Student: I have two sequences, each numbered sequentially from its first residue. The target is the transcription factor Pcc1 from Candidatus Bathyarchaeota: MRKKFLVDAKVSMDIGSKIKAEKIVEALRLEAKSMSTLRFKVLLRRKGRKILIIFKSSDLSALRSSINSFCRWVNMLRNVLDTLG
The binder is a nanobody, which starts as: QVQLQESGGGLVQAGGSLRLSCAASGRTIRNDVVGWYRQAPGKERELVATIIGESVTVYADSVRGRFTIARDNAKNTVYLQMNSLNPEDTAVYYCNAVGMDFLSGIEYNYWGQGTQVTVSS

Backbone model:
Amino acid sequence: MRKKFLVDAKVSMDIGSKIKAEKIVEALRLEAKSMSTLRFKVLLRRKGRKILIIFKSSDLSALRSSINSFCRWVNMLRNVLDTLG
Amino acid sequence: QVQLQESGGGLVQAGGSLRLSCAASGRTIRNDVVGWYRQAPGKERELVATIIGESVTVYADSVRGRFTIARDNAKNTVYLQMNSLNPEDTAVYYCNAVGMDFLSGIEYNYWGQGTQVTVSS
Repeated sequence: MRKKFLVDAKVSMDIGSKIKAEKIVEALRLEAKSMSTLRFKVLLRRKGRKILIIFKSSDLSALRSSINSFCRWVNMLRNVLDTLG
Repeated sequence: QVQLQESGGGLVQAGGSLRLSCAASGRTIRNDVVGWYRQAPGKERELVATIIGESVTVYADSVRGRFTIARDNAKNTVYLQMNSLNPEDTAVYYCNAVGMDFLSGIEYNYWGQGTQVTVSS
């Protein structure tokens, strides 16, 4: 169940486009689901042109690493979407 | 060792079709960002189509409506179906796969060797 997490972190990223934000959330849905365990959860939402990523973890080190990795991945996806227009 | 092997290139008349394949070994690419790039003589390599995650696809304007990218996860393969080909599509086509291990932060970036597509008038 979700009650064993010590730390919550929320990251909001402005994608600048509702359509691109929708594509990023859809593209990350599988990764977020596959990473979720009893000790770690990743939740994704879109709000307008922004995406909200909620990380829940019992381990601060895993939390920091996961936040960094997801943000880098979102930025890469944004760059790909911007390149193709 | 990870390898991407392109196949399906060749010579085709204008108006024709080809299907390119990018088969991966050494790594499962179902979660990777997989893109097809092309490079014509004297030009820079350009991104043509990409498939992101399970089913999100994006296309360059020059191929939208004519090319379709798709993945077959059972075969660990990504395809580019190219229809209504014209001479301007002549190029070497390359497959690229970019992945990440989210816990370690290690990024993986692999390229295939390319497959020639030649469209005659």
What does the site look like?

Tutor: It is a helical surface. Target residues A27, L30, M35, F70, W73, M76, L77, V80, L81 and L84 make it largely greasy, with K23, E26, E31 and R72 adding charge. The binder's F102 packs on target E31, M35, S69, F70 and W73, while V33, I52 and V58 cover other greasy parts. Structures and outcomes here are both computed, the outcomes from scoring predicted interfaces; nothing is measured.

Student: Round 1 is I52V+F102W+S104K. I52 packs on target A27 and L77, F102 fills the pocket you described, and S104 only grazes S65. Would this likely compromise the binder's hold on the target?

Tutor: Yes, severely, by prediction, so the starting design remains the current lead. The variant's modelled placement is too uncertain to read contacts from. Tryptophan's extra size may not suit the F102 pocket, but three substitutions came together and none can be singled out.

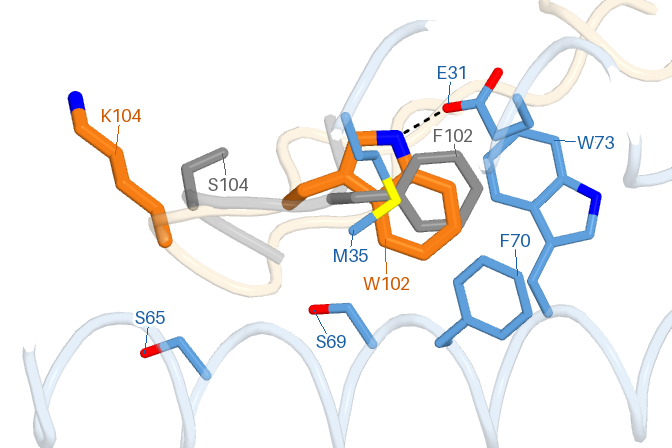
Binder F102W and S104K near target E31, M35, S65, S69, F70 and W73; old side chains gray, new ones orange, target blue. The close-ups each come from a single predicted structure, whose polar contacts are dashed; a bond that most other predictions lack is treated as absent in the text.

Student: Next, M100H. M100 packs on target S69, R72 and W73. What's your best estimate: does it strengthen, weaken or preserve binding?

Tutor: It weakens predicted binding, and the lead stands. H100 keeps only W73. Histidine is more polar than methionine, which probably makes it a poorer partner for this surface.

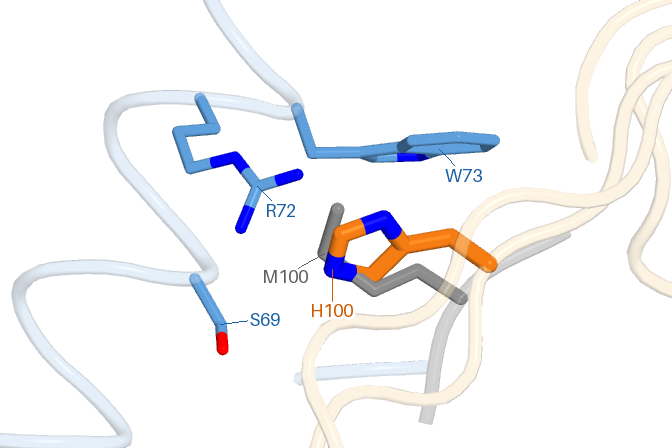
Binder M100H beside target S69, R72 and W73.

Student: Then I52V+G53S. I52 sits on target A27 and L77, and G53 just brushes A27. Does this change make a weaker binder?

Tutor: Yes, a weaker one by prediction, and it is not carried forward. V52 keeps both contacts and S53 now packs on A27, but binder T50 loses L84 and V56 loses A27. Valine's smaller size may fill the site less well, though the pair can't be separated here.

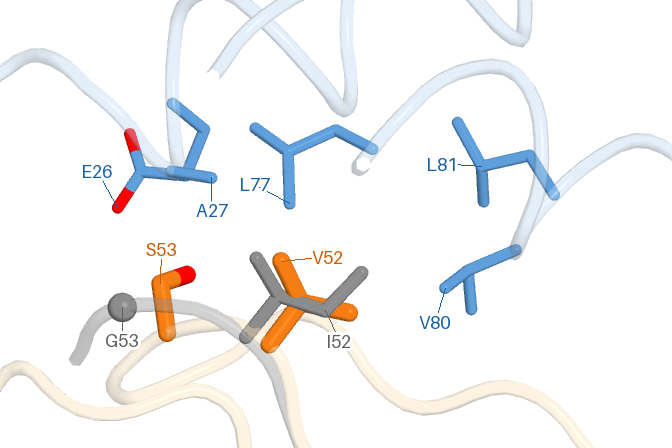
Binder I52V and G53S near target E26, A27, L77, V80 and L81.

Student: The next round is N31G+V58A. N31 lightly touches target L30, E31 and W73; V58 packs on L81 and L84. Is the hold likely to suffer?

Tutor: Unlikely; the predicted hold tightens, and this becomes the current lead. G31 and A58 themselves make only light contacts, but binder I52 now reaches L81 and T57's backbone hydrogen-bonds to K23. Smaller side chains may let their neighbours settle closer, though which substitution matters is unknown.

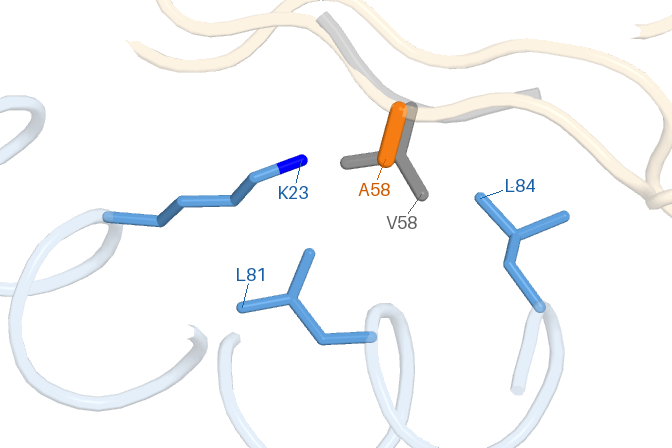
Binder V58A near target K23, L81 and L84.

Student: On that lead, V33M+F102V+E107Y. V33 packs on target W73 and M76, F102 fills its pocket, and E107 forms a salt bridge with R72. Stronger, weaker or preserved?

Tutor: Weaker, by this estimate, so the lead is unchanged. M33 shifts to L77 and V80, V102 loses W73, and Y107 packs on R72 and M76 without the salt bridge. Binder T50, I52 and L103 each lose a contact too. Valine is smaller than phenylalanine and has no ring, a plausible part of the drop, but the three are not separated.

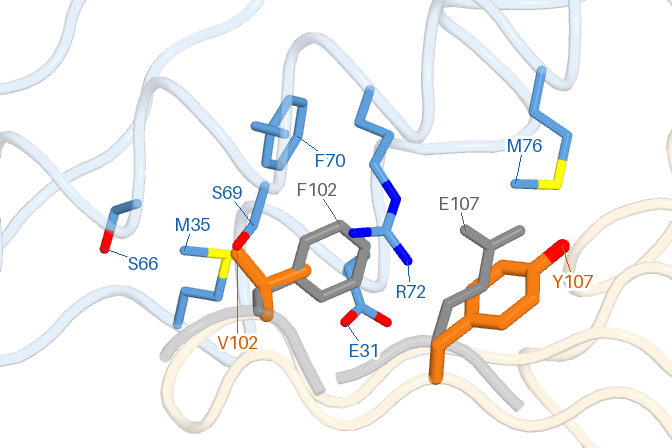
Binder F102V and E107Y near target E31, M35, S66, S69, F70, R72 and M76.

Student: What about I52V+Y59L+L103Y? I52 packs on target A27, L77 and L81; Y59 grazes L84; L103 packs on M35, with its backbone hydrogen-bonded to S65. Is the result a weaker binder?

Tutor: Yes, predicted weaker, and set aside. V52 loses L81, L59 still only grazes L84, and Y103 keeps the backbone bond but loses M35. Tyrosine's polar hydroxyl may suit M35 less than leucine does, yet any of the three could be responsible.

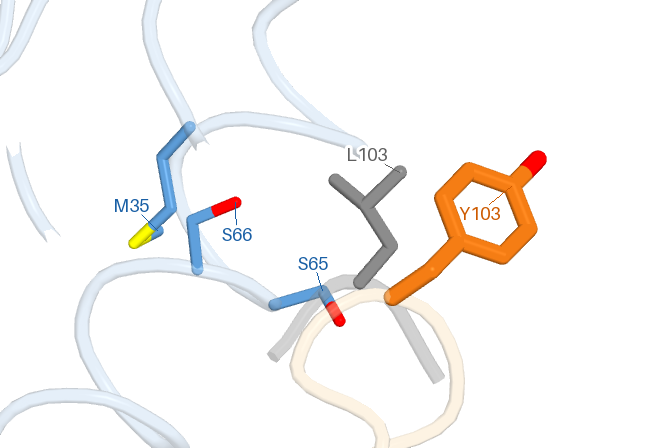
Binder L103Y near target M35, S65 and S66.

Student: Now a single substitution, A58E. A58 barely meets target K23, L81 and L84. Would it compromise the hold?

Tutor: Unlikely; the hold is predicted to tighten, and E58 joins the current lead. It forms a salt bridge with K23 and packs on L81 and L84, although T57's backbone bond to K23 and L103's packing on M35 disappear. Opposite charges meeting is the likely benefit.

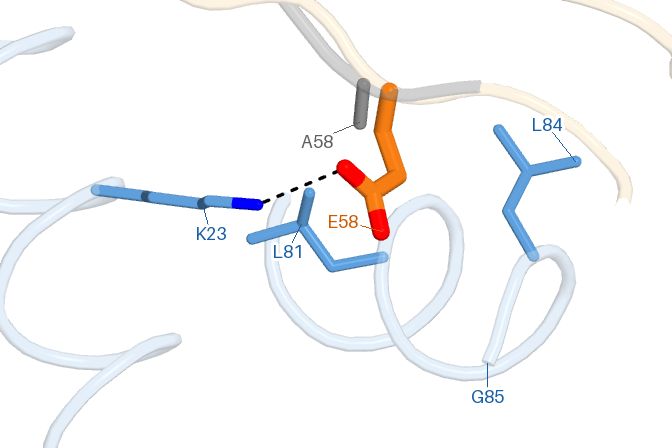
Binder A58E near target K23, L81, L84 and G85.

Student: Next is I52V+G105A. I52 covers target A27, L77 and L81, and G105's backbone hydrogen-bonds to R72. Your best estimate?

Tutor: It weakens predicted binding by a wide margin, so the lead holds. V52 loses L81, A105 keeps its backbone bond, L103 gains M35, and E107 no longer packs on R72. Those shifts look too small to explain such a large drop, and this round alone can't apportion it.

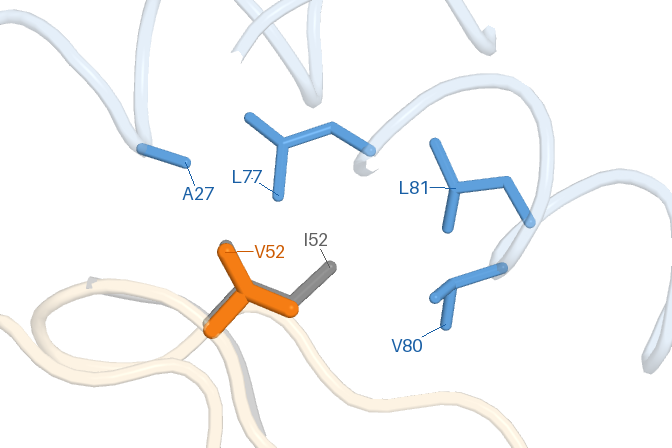
Binder I52V near target A27, L77, V80 and L81.

Student: And G99A+F102Y? G99 skims target W73, while F102 packs on E31, M35, S69, F70 and W73 and its backbone bonds to S69. Is this a weaker binder?

Tutor: Yes, far weaker by prediction, and not adopted. Yet Y102 keeps every F102 contact and adds hydrogen bonds to E31 and W73, A99 still skims W73, and only I52's touch on L81 goes. The contacts don't explain the result; perhaps a polar hydroxyl is costly in a mostly greasy pocket.

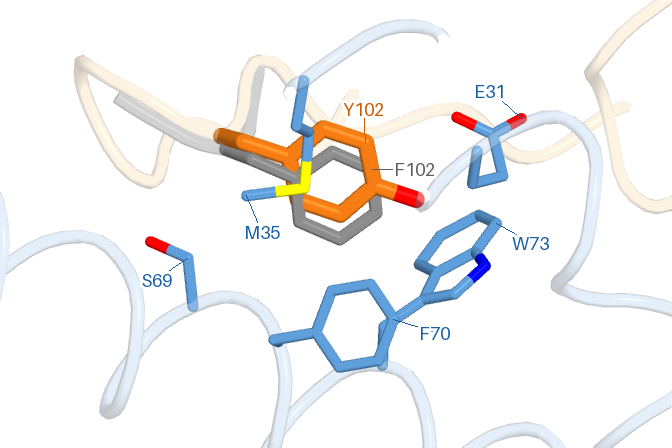
Binder F102Y near target E31, M35, S69, F70 and W73.

Student: Then T57P+D101N+L103F. T57 and D101 lightly touch target K23 and S69, and L103's backbone bonds to S65. Would the hold suffer?

Tutor: Unlikely; it is predicted to stay about the same, and the lead is kept as it was. F103 packs on M35 and F40 and retains the backbone bond, E58 also packs on K23, N101 is unchanged, and P57 touches nothing steadily. Why the added greasy contact brings no gain is unclear from the contacts.

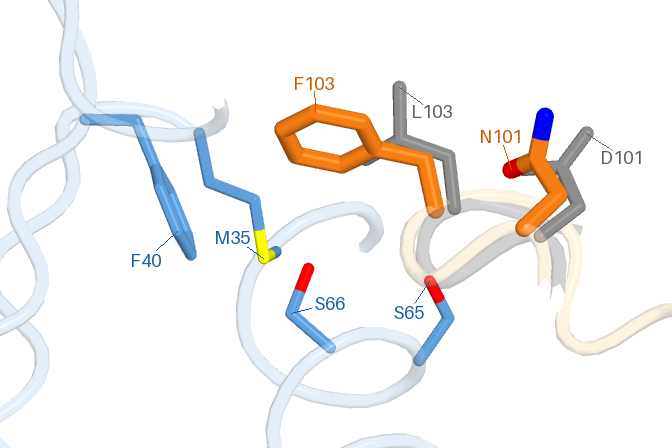
Binder L103F and D101N near target M35, F40, S65 and S66.

Student: Another triple: R30K+V33K+I52M. R30 brushes target L30, V33 packs on W73 and M76, and I52 on A27, L77 and L81. Strengthened, weakened or preserved?

Tutor: Weakened heavily, by this estimate, leaving the lead in place. No dependable placement emerges, so new contacts can't be described. A charged lysine facing W73 and M76 is a reasonable suspect, but not an isolated one.

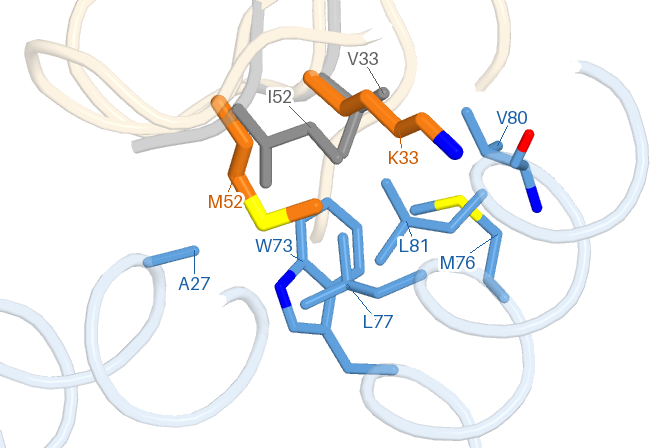
Binder I52M and V33K, laid onto the earlier design's pose, near target A27, W73, M76, L77, V80 and L81.

Student: How about V33R+G53R+V56A? V33 packs on target W73 and M76, G53 brushes A27, and V56 packs on K23, E26 and A27. A weaker binder?

Tutor: Yes, predicted to be much weaker, and dropped. R33 packs on W73, M76, L77 and V80, and R53 packs on A27 and L30 with a salt bridge to E31. A56, however, only grazes K23, and binder E54 and E107 lose packing. New contacts clearly don't guarantee a gain; placing charge against the greasy patch at position 33 may cost more than it returns.

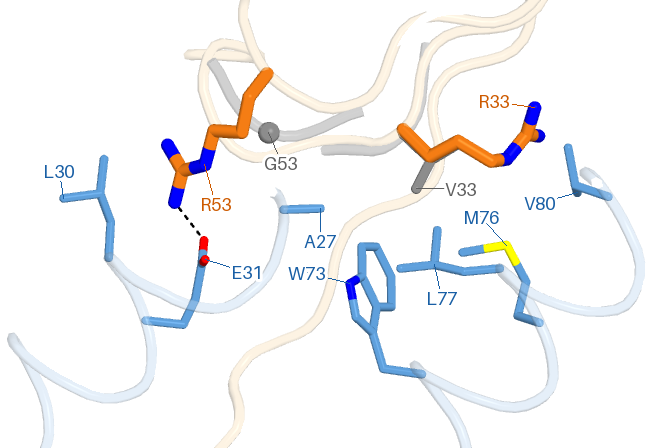
Binder V33R and G53R near target A27, L30, E31, W73, M76, L77 and V80.

Student: G99I comes alone. G99 merely skims target W73. Does the hold suffer?

Tutor: Yes, very likely, with a large predicted loss, so G99 stays. I99 still only skims W73, and E107 stops packing on R72. That hardly accounts for the size of the drop; isoleucine's bulk may disturb the loop.

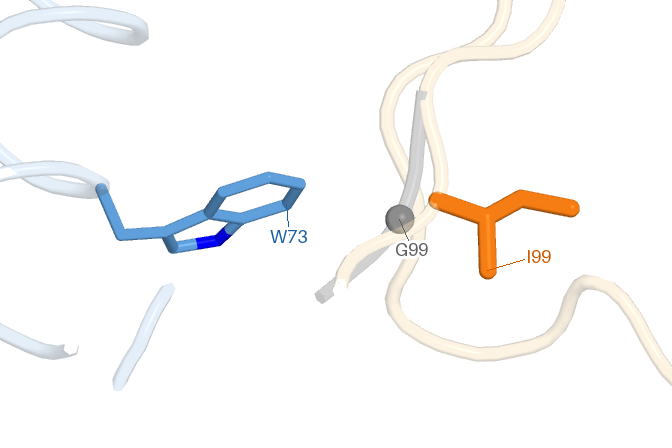
Binder G99I beside target W73.

Student: And G105A by itself, where G105's backbone bonds to target R72?

Tutor: It roughly preserves predicted binding, by this estimate, and the lead is unchanged. A105 loses that bond and lightly touches S65, S69 and R72, while L103 gains M35, a possible compensation. Since I52V+G105A on this same lead fell far, I52V is the likelier source of that loss.

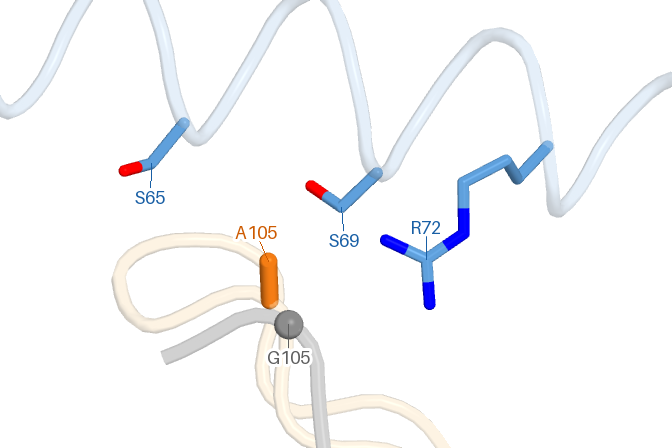
Binder G105A near target S65, S69 and R72.

Student: Next, S55D+T57P+E107L. S55 has no steady contact, T57 brushes target K23, and E107 packs on R72 and forms a salt bridge with it. Is this a weaker binder?

Tutor: Not weaker; stronger, by prediction, and all three enter the current lead. D55 and P57 make no steady contact, and L107 grazes M76. Binder R30 gains L30 and L103 gains M35, while V56 loses A27. Leucine may suit greasy M76, but the credit can't be divided.

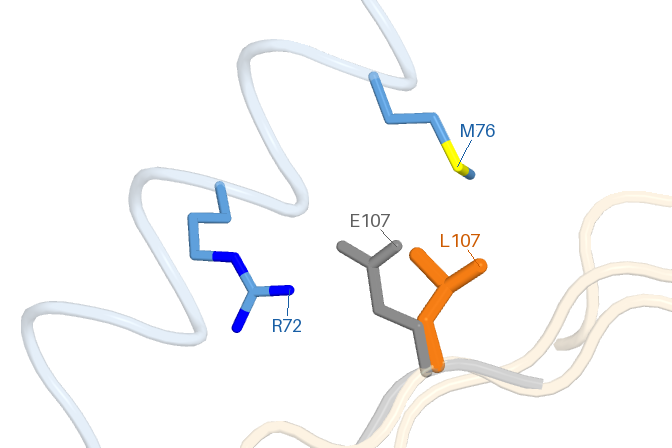
Binder E107L near target R72 and M76.

Student: F102Y returns, now alone. F102 still packs on target E31, M35, S69, F70 and W73, with its backbone bonded to S69. Would this compromise the hold?

Tutor: Yes, badly, by prediction, so F102 remains. Y102 keeps only E31 and M35 and loses the backbone bond. L107 picks up W73, but R30 and L103 lose their packing. As before, the added polarity is the likely problem.

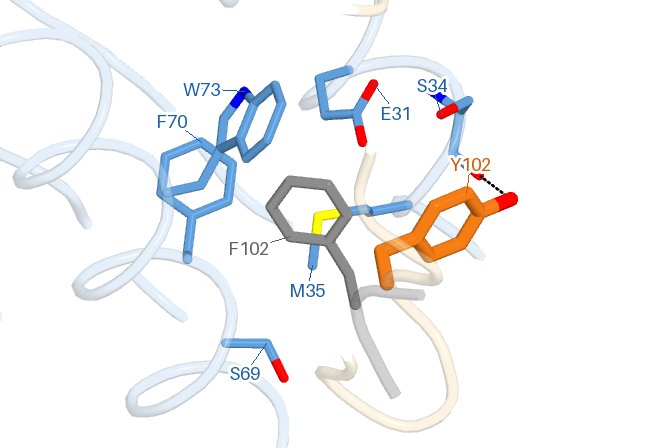
Binder F102Y near target E31, S34, M35, S69, F70 and W73.

Student: What about G53V+G105E? G53 brushes target A27, and G105's backbone bonds to R72.

Tutor: It weakens predicted binding greatly, by this estimate, and is left out. V53 packs on A27, E105 adds a hydrogen bond to S65 while keeping the backbone bond, and V98 gains W73. But R30 loses L30, T50 loses L84 and I52 loses A27. Extra bulk may displace those neighbours, though the two substitutions aren't separated.

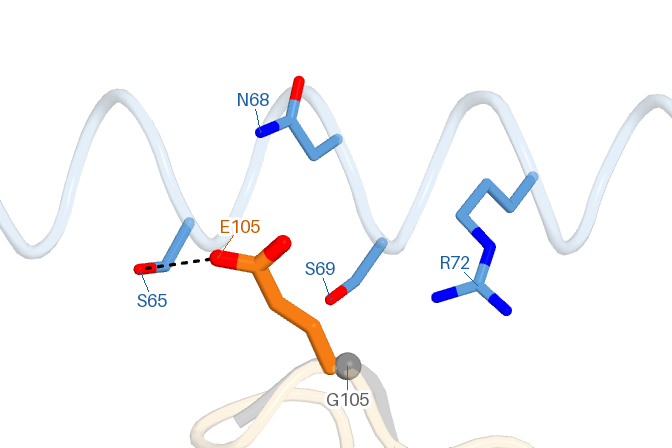
Binder G105E near target S65, N68, S69 and R72.

Student: Then V33I+E58A. V33 packs on target W73, M76 and V80; E58 packs on K23 and L81 and holds the salt bridge with K23. A weaker binder?

Tutor: Not weaker; stronger, by prediction, and it becomes the lead. I33 adds L77, while A58 only grazes L81 and L84. I52 gains K23, P57's backbone bonds to K23, and L107 packs on M76. Isoleucine's larger greasy surface plausibly helps, but the pair is untested separately.

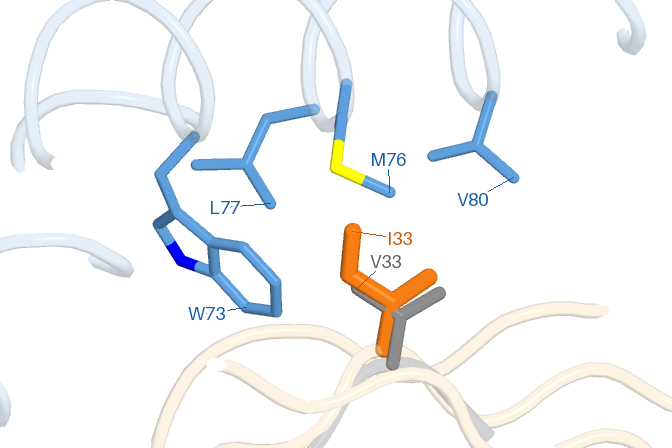
Binder V33I near target W73, M76, L77 and V80.

Student: So which design is the overall best?

Tutor: This one, carrying N31G+V33I+S55D+T57P+V58A+E107L and predicted to be far better than the start: QVQLQESGGGLVQAGGSLRLSCAASGRTIRGDIVGWYRQAPGKERELVATIIGEDVPAYADSVRGRFTIARDNAKNTVYLQMNSLNPEDTAVYYCNAVGMDFLSGILYNYWGQGTQVTVSS

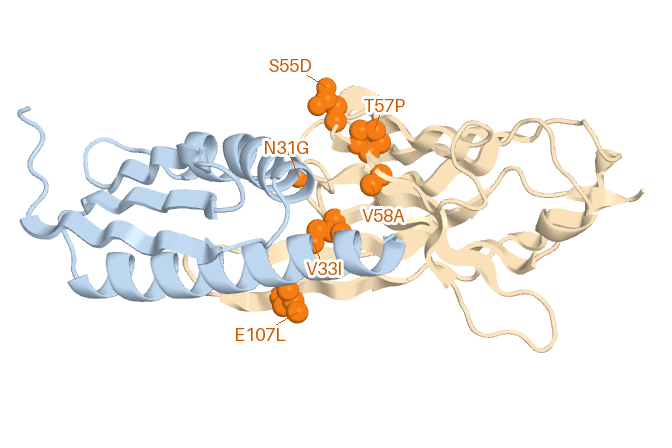
The whole final complex, target pale blue and binder pale orange, with side chains that differ from the start as orange spheres.

Student: What does this target want from a binder?

Tutor: The predictions favor greasy side chains at the centre. Phenylalanine at 102 is the clearest case: tyrosine alone falls far, and rounds containing tryptophan or valine there also lose. Isoleucine at 52 looks valuable, since every round with valine or methionine there loses. At 33, the predictions favor a greasy, branched residue; lysine and arginine appear only in heavy losses, and methionine in a losing trio. Methionine at 100 outdoes histidine.

Student: And around that core?

Tutor: Keep glycine at 99; isoleucine alone costs a lot. Glycine at 53 seems prudent, though its replacements were never tried alone. Position 105 tolerates alanine, while glutamate is seen only in a losing pair. Position 58 is less settled: glutamate opposite target K23 helps on its own, yet alanine also features in improved pairs. Leucine at 107 sits in a better trio despite giving up a salt bridge with R72. D55 lies near target E26, a like charge worth re-examining. Above all, avoid charge against the W73 and M76 patch or added polarity in the F102 pocket, and don't judge a substitution by its new contacts alone.